Engineer: The target is rare lipoprotein A from a Verrucomicrobiota bacterium, possibly just one domain of it.

Target sequence: MKTLLLWAAVFTTGMSSAFAAPPPSEGTASWYGEEHRGKLMANGKRFNPDKLTAASWFYPLGAKVRVAVKAPRAPRRSVLVTITDRGPAPELVRGGRIIDLAHAAFRYLAPPDSGLVGVTVEYAR

Starting minibinder: MKKYKFDISSSPSLHGDFERIAADAEEAGDPEEFIENIELLFEEAVKRKSKDDVDWLKMMAELTAEENPEFKGLKEIAEKYYKEFYA

Backbone model:
């Protein structure tokens, strides 16, 4: 049985192939804030740290994803974000940083001064 | 000119085509089919003048090649088209 034996295989539409790795379901999240306000995002719009958006390489622009704190106990803190940009930097991605959240979105998961938080990421719809 | 397996020129998103190409090549057990068809996606992304598609394909091709040595040729393809696009 392939990767579809994860809990996601029963309750989500995640697709996987041995030839192309699926979007990683787990990793670390960081955030970016006011210092990036107004910078052009990959979707052609200007970044607003007060919106529930994120940068990722693993989802199409416009995708809605749920980012949840990796925790052994429910309920887990989570936030729904729209993918609007590309990032993190490739070397950080290779190190396991799979998503950068706008400041407003990160605050749903952890205090911003934490810098990083372990997360799961999956399509919301 | 390479033979197209399906018409990607009308596809609204190359992300779905990448996933379909990977699934089809895996079902056939054919790593060369995967590499050849991913090159067609790069050609389309450059033709569209789509910065996001080129950047995205480069990132995915590099990650795929790093995870599976059979697909090492994807790095060379990605470098070729990236240089062409940003030349």
């Amino acid at each position: 049985m392939k990767t579809l034996l994860l809990w996601a295989a029963v309750f989500t539409t995640g697709m996987s192939s041995a030839f192309a790795a699926p979007p990683p379901s787990e990793g670390t999240a960081s955030w970016y804030g006011e210092e990036h306000r107004g910078k052009l995002m990959a979707n052609g719009k200007r970044f607003n740290p007060d919106k529930l958006t994120a940068a990722s390489w693993f989802y199409p622009l416009g995708a809605k994803v749920r980012v949840a704190v990796k925790a052994p106990r429910a309920p887990r803190r989570s936030v729904l974000v729209t993918i609007t940009d590309r990032g993190p930097a490739p070397e950080l991605v290779r190190g396991g940083r799979i998503i950068d959240l706008a400041h407003a979105a990160f605050r749903y998961l952890a205090p911003p001064d934490s810098g990083l938080v372990g997360v799961t990421v999956e399509y919301a719809r | 000119m390479k033979k197209y397996k399906f018409d990607i020129s009308s596809s609204p998103s190359l992300h779905g085509d990448f996933e379909r190409i990977a699934a089809d090549a895996e079902e056939a057990g054919d790593p060369e089919e995967f590499i050849e068809n991913i090159e067609l996606l790069f050609e389309e992304a450059v033709k569209r003048k789509s910065k996001d598609d080129v950047d995205w394909l480069k990132m995915m091709a590099e990650l795929t090649a790093e995870e599976n040595p059979e697909f090492k040729g994807l790095k060379e393809i990605a470098e070729k088209y990236y240089k062409e696009f940003y030349a």

Where is the site?

Analyst: It spans the target's Ala18 to Ala20 loop, a second loop from Trp57 to Leu61, Arg86, and a helix carrying Pro90, Val93 and Arg94. All structures and binding changes here come from computation, not measurement. Mutations are always the binder's, and the residues they touch are the target's.

Engineer: The first trial changes aspartate 52 to glycine and asparagine 68 to histidine. Asp52 touches Leu61 and forms a salt bridge with Arg86; Asn68 grazes Ala18.

Analyst: That is a large predicted loss, with no reliable binding pose. Glycine may loosen the binder's third helix, though either mutation could be responsible.

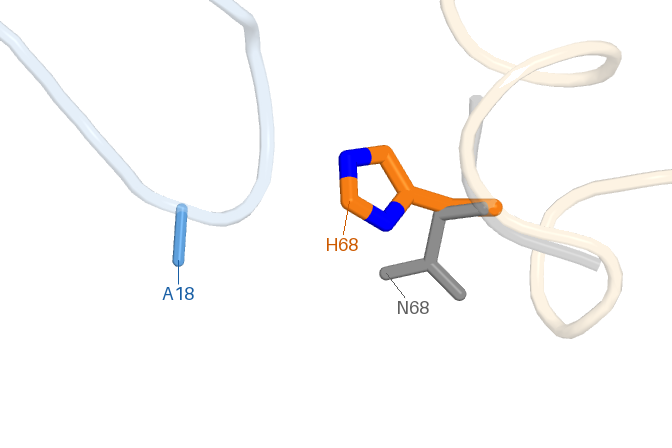
Asparagine 68 to histidine near Ala18, overlaid on the earlier pose, with the old side chain gray, the new orange and the target blue. Only one of the repeated predictions is pictured each time, with dashes for its possible hydrogen bonds; the text counts only contacts that most of the models share.

Engineer: What about phenylalanine 18 to methionine, alanine 22 to valine and methionine 59 to aspartate? Phe18 touches Ala20, Ala22 touches Phe19 and Ala20, and Met59 lies against Trp57, Pro90 and Val93.

Analyst: The modelled interaction gets much weaker, and placement becomes uncertain. A charge on that nonpolar patch is one plausible cause.

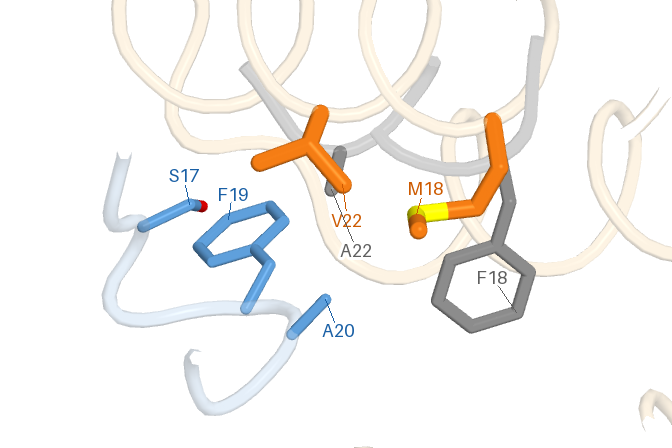
Phenylalanine 18 to methionine and alanine 22 to valine, overlaid near Phe19 and Ala20.

Engineer: Glutamate 26 to tyrosine, with threonine 64 to glutamate? Glu26 rests on Ala18 and Phe19, which Thr64 brushes.

Analyst: The pair is expected to hurt badly. No dependable pose emerges, so crowding of that loop is only a guess.

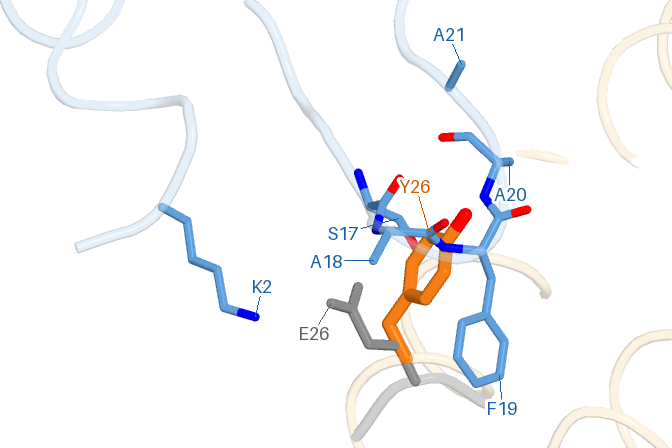
Glutamate 26 to tyrosine, overlaid near Ala18 and Phe19.

Engineer: Next come histidine 15 to phenylalanine, threonine 64 to serine and phenylalanine 71 to valine. His15 meets Tyr59 and Pro60; the other two touch Phe19.

Analyst: This is a predicted gain and becomes the working design. Phe15 adds Phe58 to its contacts, Ser64 touches Ala20 and hydrogen-bonds to Ala21's backbone, and Val71 keeps Phe19. Aromatic packing and the new bond may both contribute.

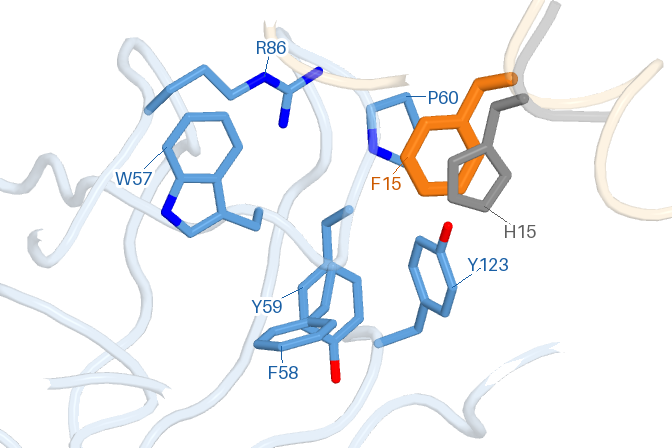
Histidine 15 to phenylalanine beside Phe58, Tyr59 and Pro60.

Engineer: Suppose we undo those contacts' chemistry with phenylalanine 15 to glutamine and serine 64 to threonine?

Analyst: The modelled interaction gets weaker. Gln15 trades the aromatic patch for a hydrogen bond to Arg86, while Thr64 returns to Phe19 and loses the backbone bond. That supports the earlier reading without separating the two positions.

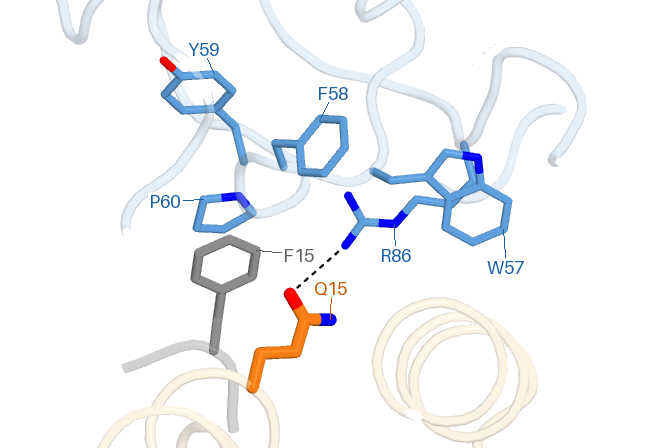
Phenylalanine 15 to glutamine near Phe58, Tyr59 and Arg86.

Engineer: And glutamate 62 to lysine with glutamate 67 to histidine? Glu62 pairs with Arg94; Glu67 just reaches Ala21.

Analyst: That is computed to be highly unfavorable. His67 settles against Ala21 and Pro22, but Lys62 has no lasting contact. Replacing a salt bridge with like charges probably dominates.

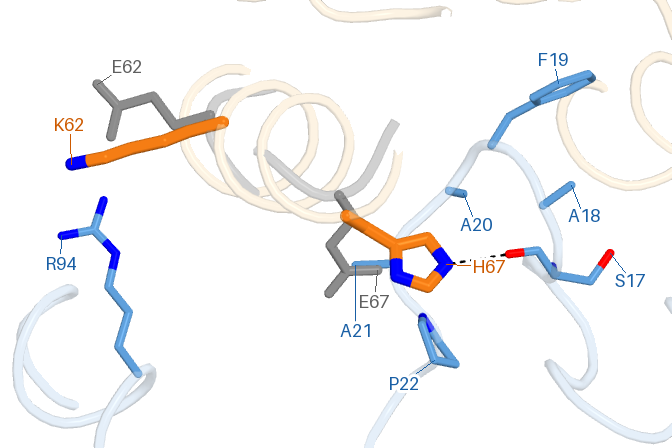
Glutamate 62 to lysine and glutamate 67 to histidine, with Arg94, Ala21 and Pro22.

Engineer: How do aspartate 52 to threonine and methionine 59 to alanine fare? They sit at Arg86 and the Trp57 patch, respectively.

Analyst: Predicted binding is about unchanged, and the working design stays. Thr52 touches Ala42, and Ala59 keeps only Trp57. The binder's Met60 and Leu63 pick up Trp57 and Val93, perhaps compensating. The Arg86 salt bridge appears dispensable here.

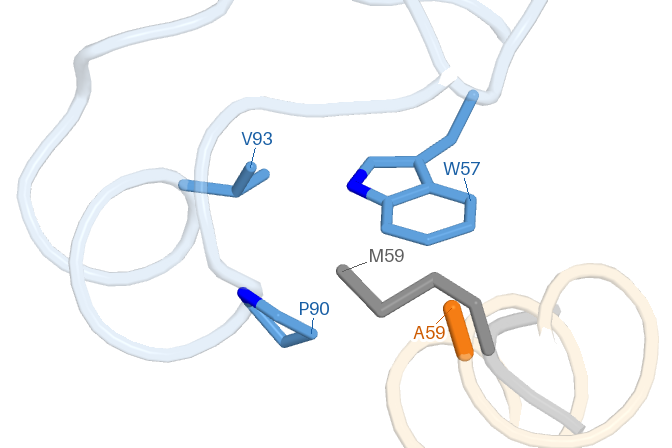
Methionine 59 to alanine by Trp57, Pro90 and Val93.

Engineer: Take phenylalanine 15 to isoleucine, alanine 25 to valine and phenylalanine 34 to methionine. Phe15 covers Phe58 through Pro60, Ala25 touches Phe19, and Phe34 touches Phe19 and Ala20.

Analyst: A large loss is predicted. The binder shifts, Ile15 merely skims Arg86, and the other two disengage. Shape seems to matter beyond simply being nonpolar.

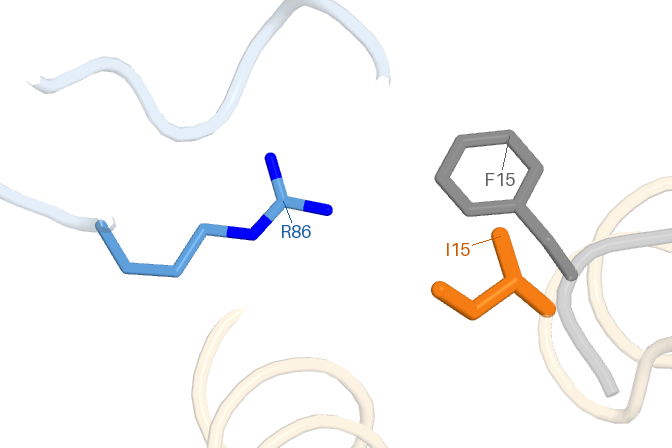
Phenylalanine 15 to isoleucine near Arg86, with the old binder overlaid on the new pose.

Engineer: What of glycine 16 to alanine and glutamate 19 to tyrosine? Neither old residue holds a steady contact.

Analyst: They are expected to help, and both join the working design. Tyr19 lies against Ala20, and the binder's Asp55 reaches Trp57. Ala16 stays off the target but may steady the first helix.

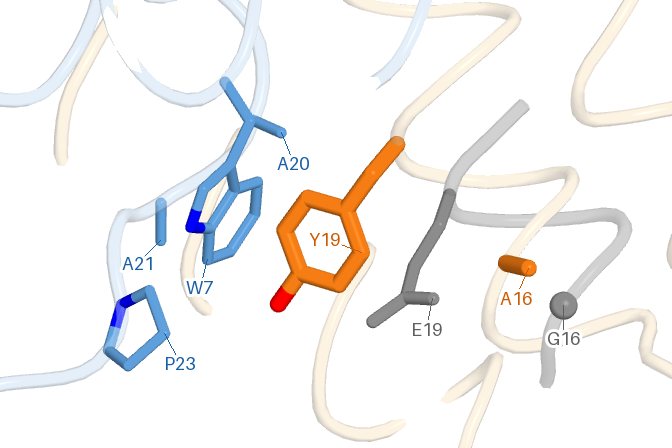
Glycine 16 to alanine and glutamate 19 to tyrosine, with Ala20, Ala21 and Pro23.

Engineer: Then alanine 23 to isoleucine and proline 31 to isoleucine? Ala23 has no regular partner; Pro31 touches Phe19.

Analyst: The result is a predicted loss. Ile23 finds the target's Met15 and Ile31 keeps Phe19, while the binder's Phe34 leaves Ala20. More contacts form than break, so they don't readily explain it.

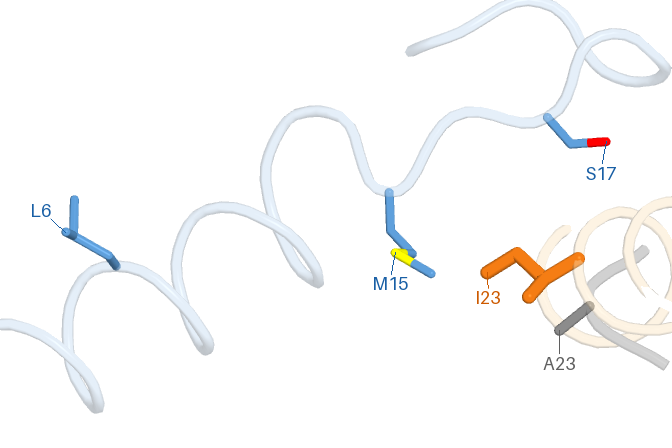
Alanine 23 to isoleucine near the target's Leu6, Met15 and Ser17.

Engineer: Consider alanine 22 to asparagine and methionine 59 to tyrosine. Ala22 now only grazes Ala20; Met59 still spans Trp57, Pro90 and Val93.

Analyst: The modelled interaction weakens sharply. Asn22 bonds to the backbone of Phe19 and Ala20, and Tyr59 swaps Val93 for Phe58. The binder's Tyr19, Glu26 and Asp55 each lose a contact, suggesting the bulkier residues disturb their neighbors.

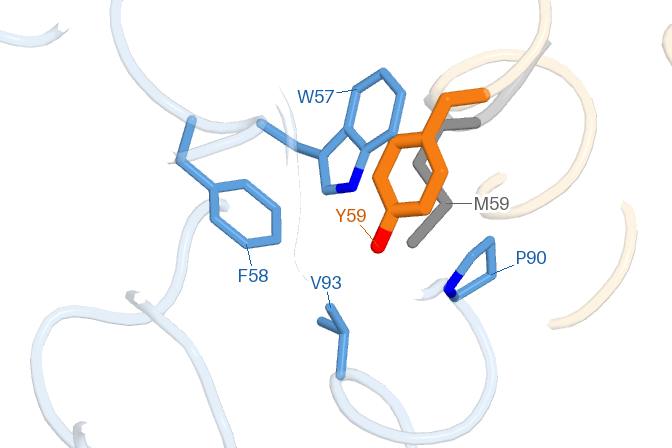
Methionine 59 to tyrosine among Trp57, Phe58, Pro90 and Val93.

Engineer: Glutamate 26 to lysine and tryptophan 56 to aspartate? Glu26 lies along Ala18 and Phe19; Trp56 rests on Trp57 and bonds to its backbone.

Analyst: These are expected to hurt severely, leaving no trustworthy pose. Aspartate cannot supply tryptophan's broad ring or its hydrogen-bond donor, although Lys26 may share the blame.

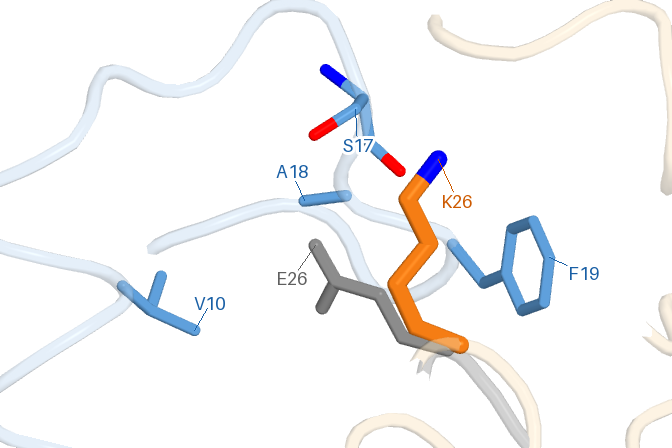
Glutamate 26 to lysine, overlaid near Ala18 and Phe19.

Engineer: Another trial combines aspartate 30 to serine, alanine 61 to methionine and glutamate 67 to lysine. Asp30 brushes Phe19, Ala61 has no stable contact, and Glu67 touches Ala21.

Analyst: It is computed to be unfavorable. Those positions keep the same contacts, but the binder's Phe34, Asp55 and Met60 each lose one. Met61 might be disturbing the helix packing.

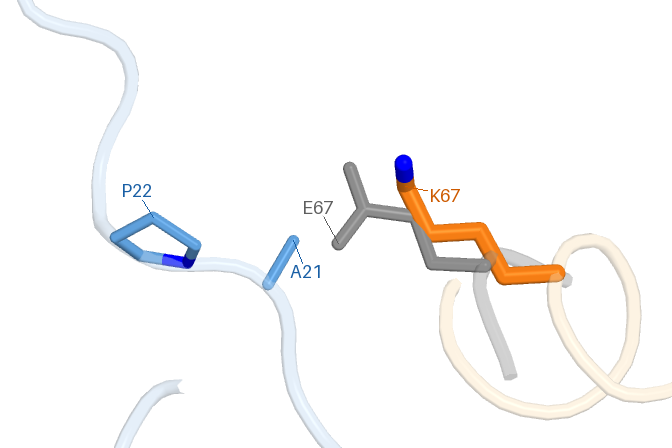
Glutamate 67 to lysine beside Ala21 and Pro22.

Engineer: What if glutamate 67 to lysine, at Ala21, accompanies methionine 59 to phenylalanine, on the Trp57 patch?

Analyst: The prediction hardly moves, so neither is kept. Lys67 stays on Ala21, and Phe59 retains methionine's partners while adding Phe58. The patch apparently accommodates a nonpolar ring.

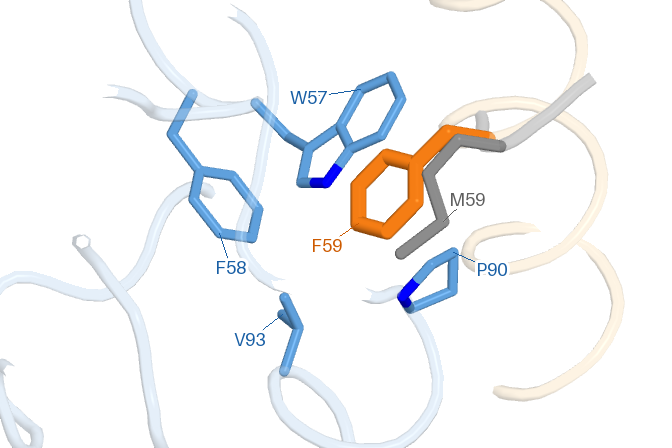
Methionine 59 to phenylalanine with Trp57, Phe58, Pro90 and Val93.

Engineer: And glutamate 67 to lysine with proline 12 to alanine? Glu67 is on Ala21, while Pro12 has no consistent contact.

Analyst: The modelled interaction gets stronger, giving a new working design. Lys67 extends to Pro22 and Ala12 touches Pro60. The binder's Ser11 now meets Pro60 and bonds to Leu61's backbone. Removing proline may let this end of the helix settle closer, though neither mutation appears alone.

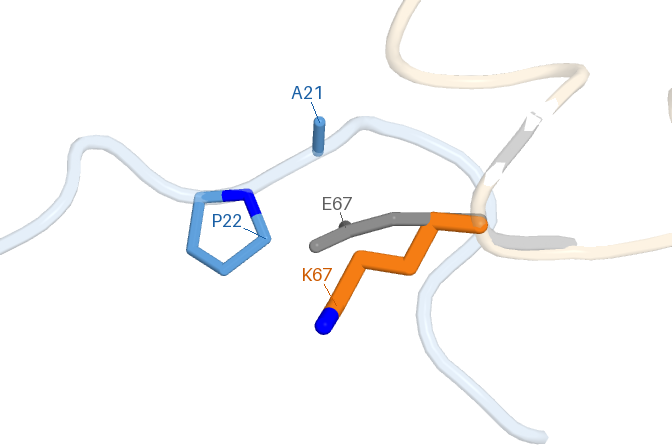
Glutamate 67 to lysine with Ala21 and Pro22.

Engineer: How about methionine 59 to isoleucine and glutamate 62 to tyrosine, at the Trp57 patch and the Arg94 salt bridge?

Analyst: That brings a steep predicted loss. Ile59 still covers the patch, but Tyr62 only leans on Arg94. The binder moves and its Ser11 detaches. As with lysine there, the missing negative charge is a likely cause.

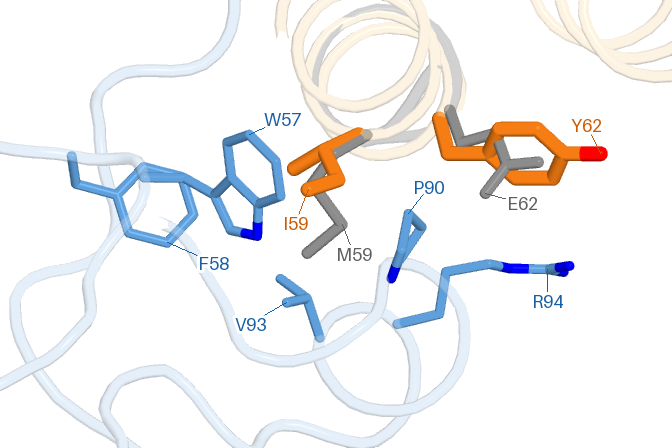
Methionine 59 to isoleucine and glutamate 62 to tyrosine near Trp57 and Arg94, with the old binder overlaid.

Engineer: Alanine 25 to leucine, proline 31 to threonine and phenylalanine 34 to glutamine? All three surround Phe19, and Phe34 also touches Ala20.

Analyst: Together they are computed to be very unfavorable. The pose changes, Leu25 scarcely reaches Phe19, and the others let go. Polar replacements probably dismantle the pocket for that ring.

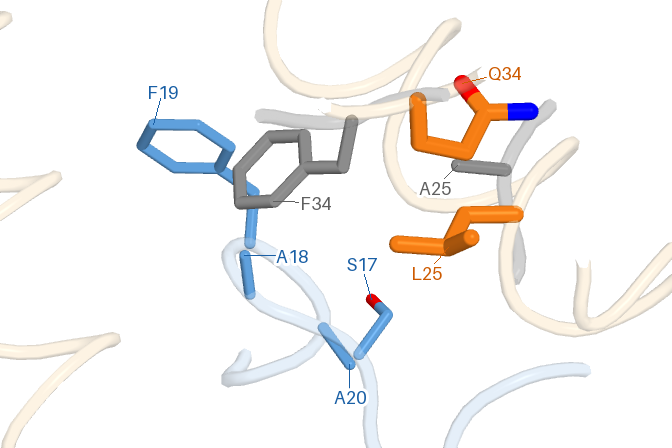
Alanine 25 to leucine and phenylalanine 34 to glutamine near Phe19 and Ala20.

Engineer: What about phenylalanine 15 to glutamate, aspartate 30 to leucine and methionine 59 to phenylalanine? They touch Phe58 through Pro60, the edge of Phe19, and the Trp57 patch, respectively.

Analyst: The set is expected to hurt greatly. Glu15 turns to a salt bridge with Arg86, the binder's Ser11 detaches, and Leu30 and Phe59 keep the old contacts. Since Phe59 is tolerated in another trial, losing the ring at 15 is the likeliest cause.

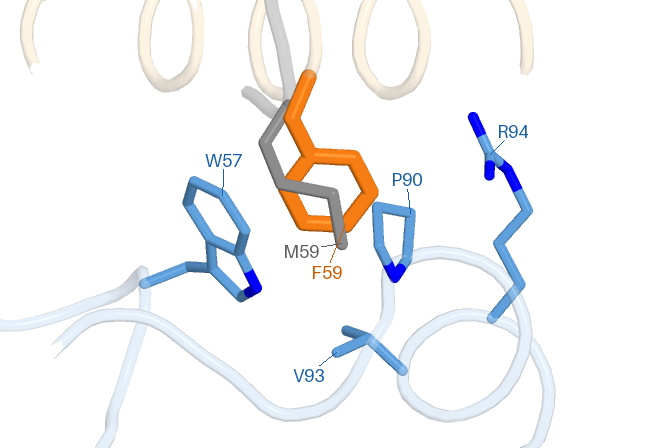
Methionine 59 to phenylalanine near Trp57, Pro90 and Val93.

Engineer: Which design is best overall?

Analyst: The working design carrying Ala12, Phe15, Ala16, Tyr19, Ser64, Lys67 and Val71. It has a confidently modelled interface and a large predicted gain over the start.

Final sequence: MKKYKFDISSSASLFADFYRIAADAEEAGDPEEFIENIELLFEEAVKRKSKDDVDWLKMMAELSAEKNPEVKGLKEIAEKYYKEFYA

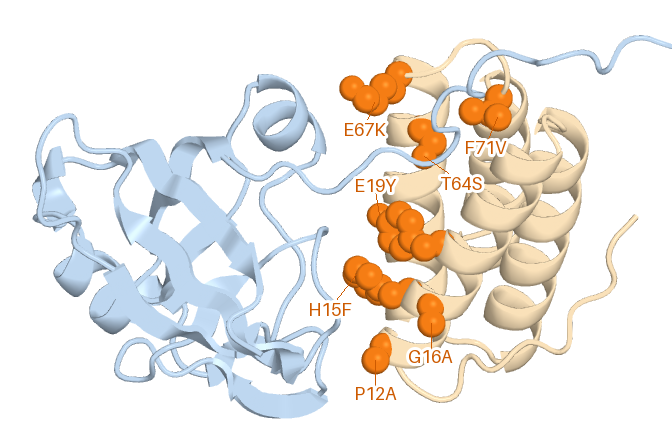
The final complex, with the target pale blue, the binder pale orange and the changed side chains as orange spheres.

Engineer: So what does this target want?

Analyst: The predictions favor nonpolar packing supported by a few polar anchors. The binder's Phe15 covers the target's Phe58 through Pro60, while Ala25, Pro31, Phe34 and Val71 enclose the target's Phe19. Trp56 and a nonpolar residue at 59 meet Trp57, and Glu62 and Glu66 pair with Arg94. Small Ser11 and Ser64 bond to the target's backbone, as do Tyr19 and Glu26.

They disfavor replacing the ring at 15, removing the acid at 62, putting charge at 56 or 59, and crowding or adding polarity to the pocket for Phe19. Because the mutations come in groups, each single-position preference remains an inference.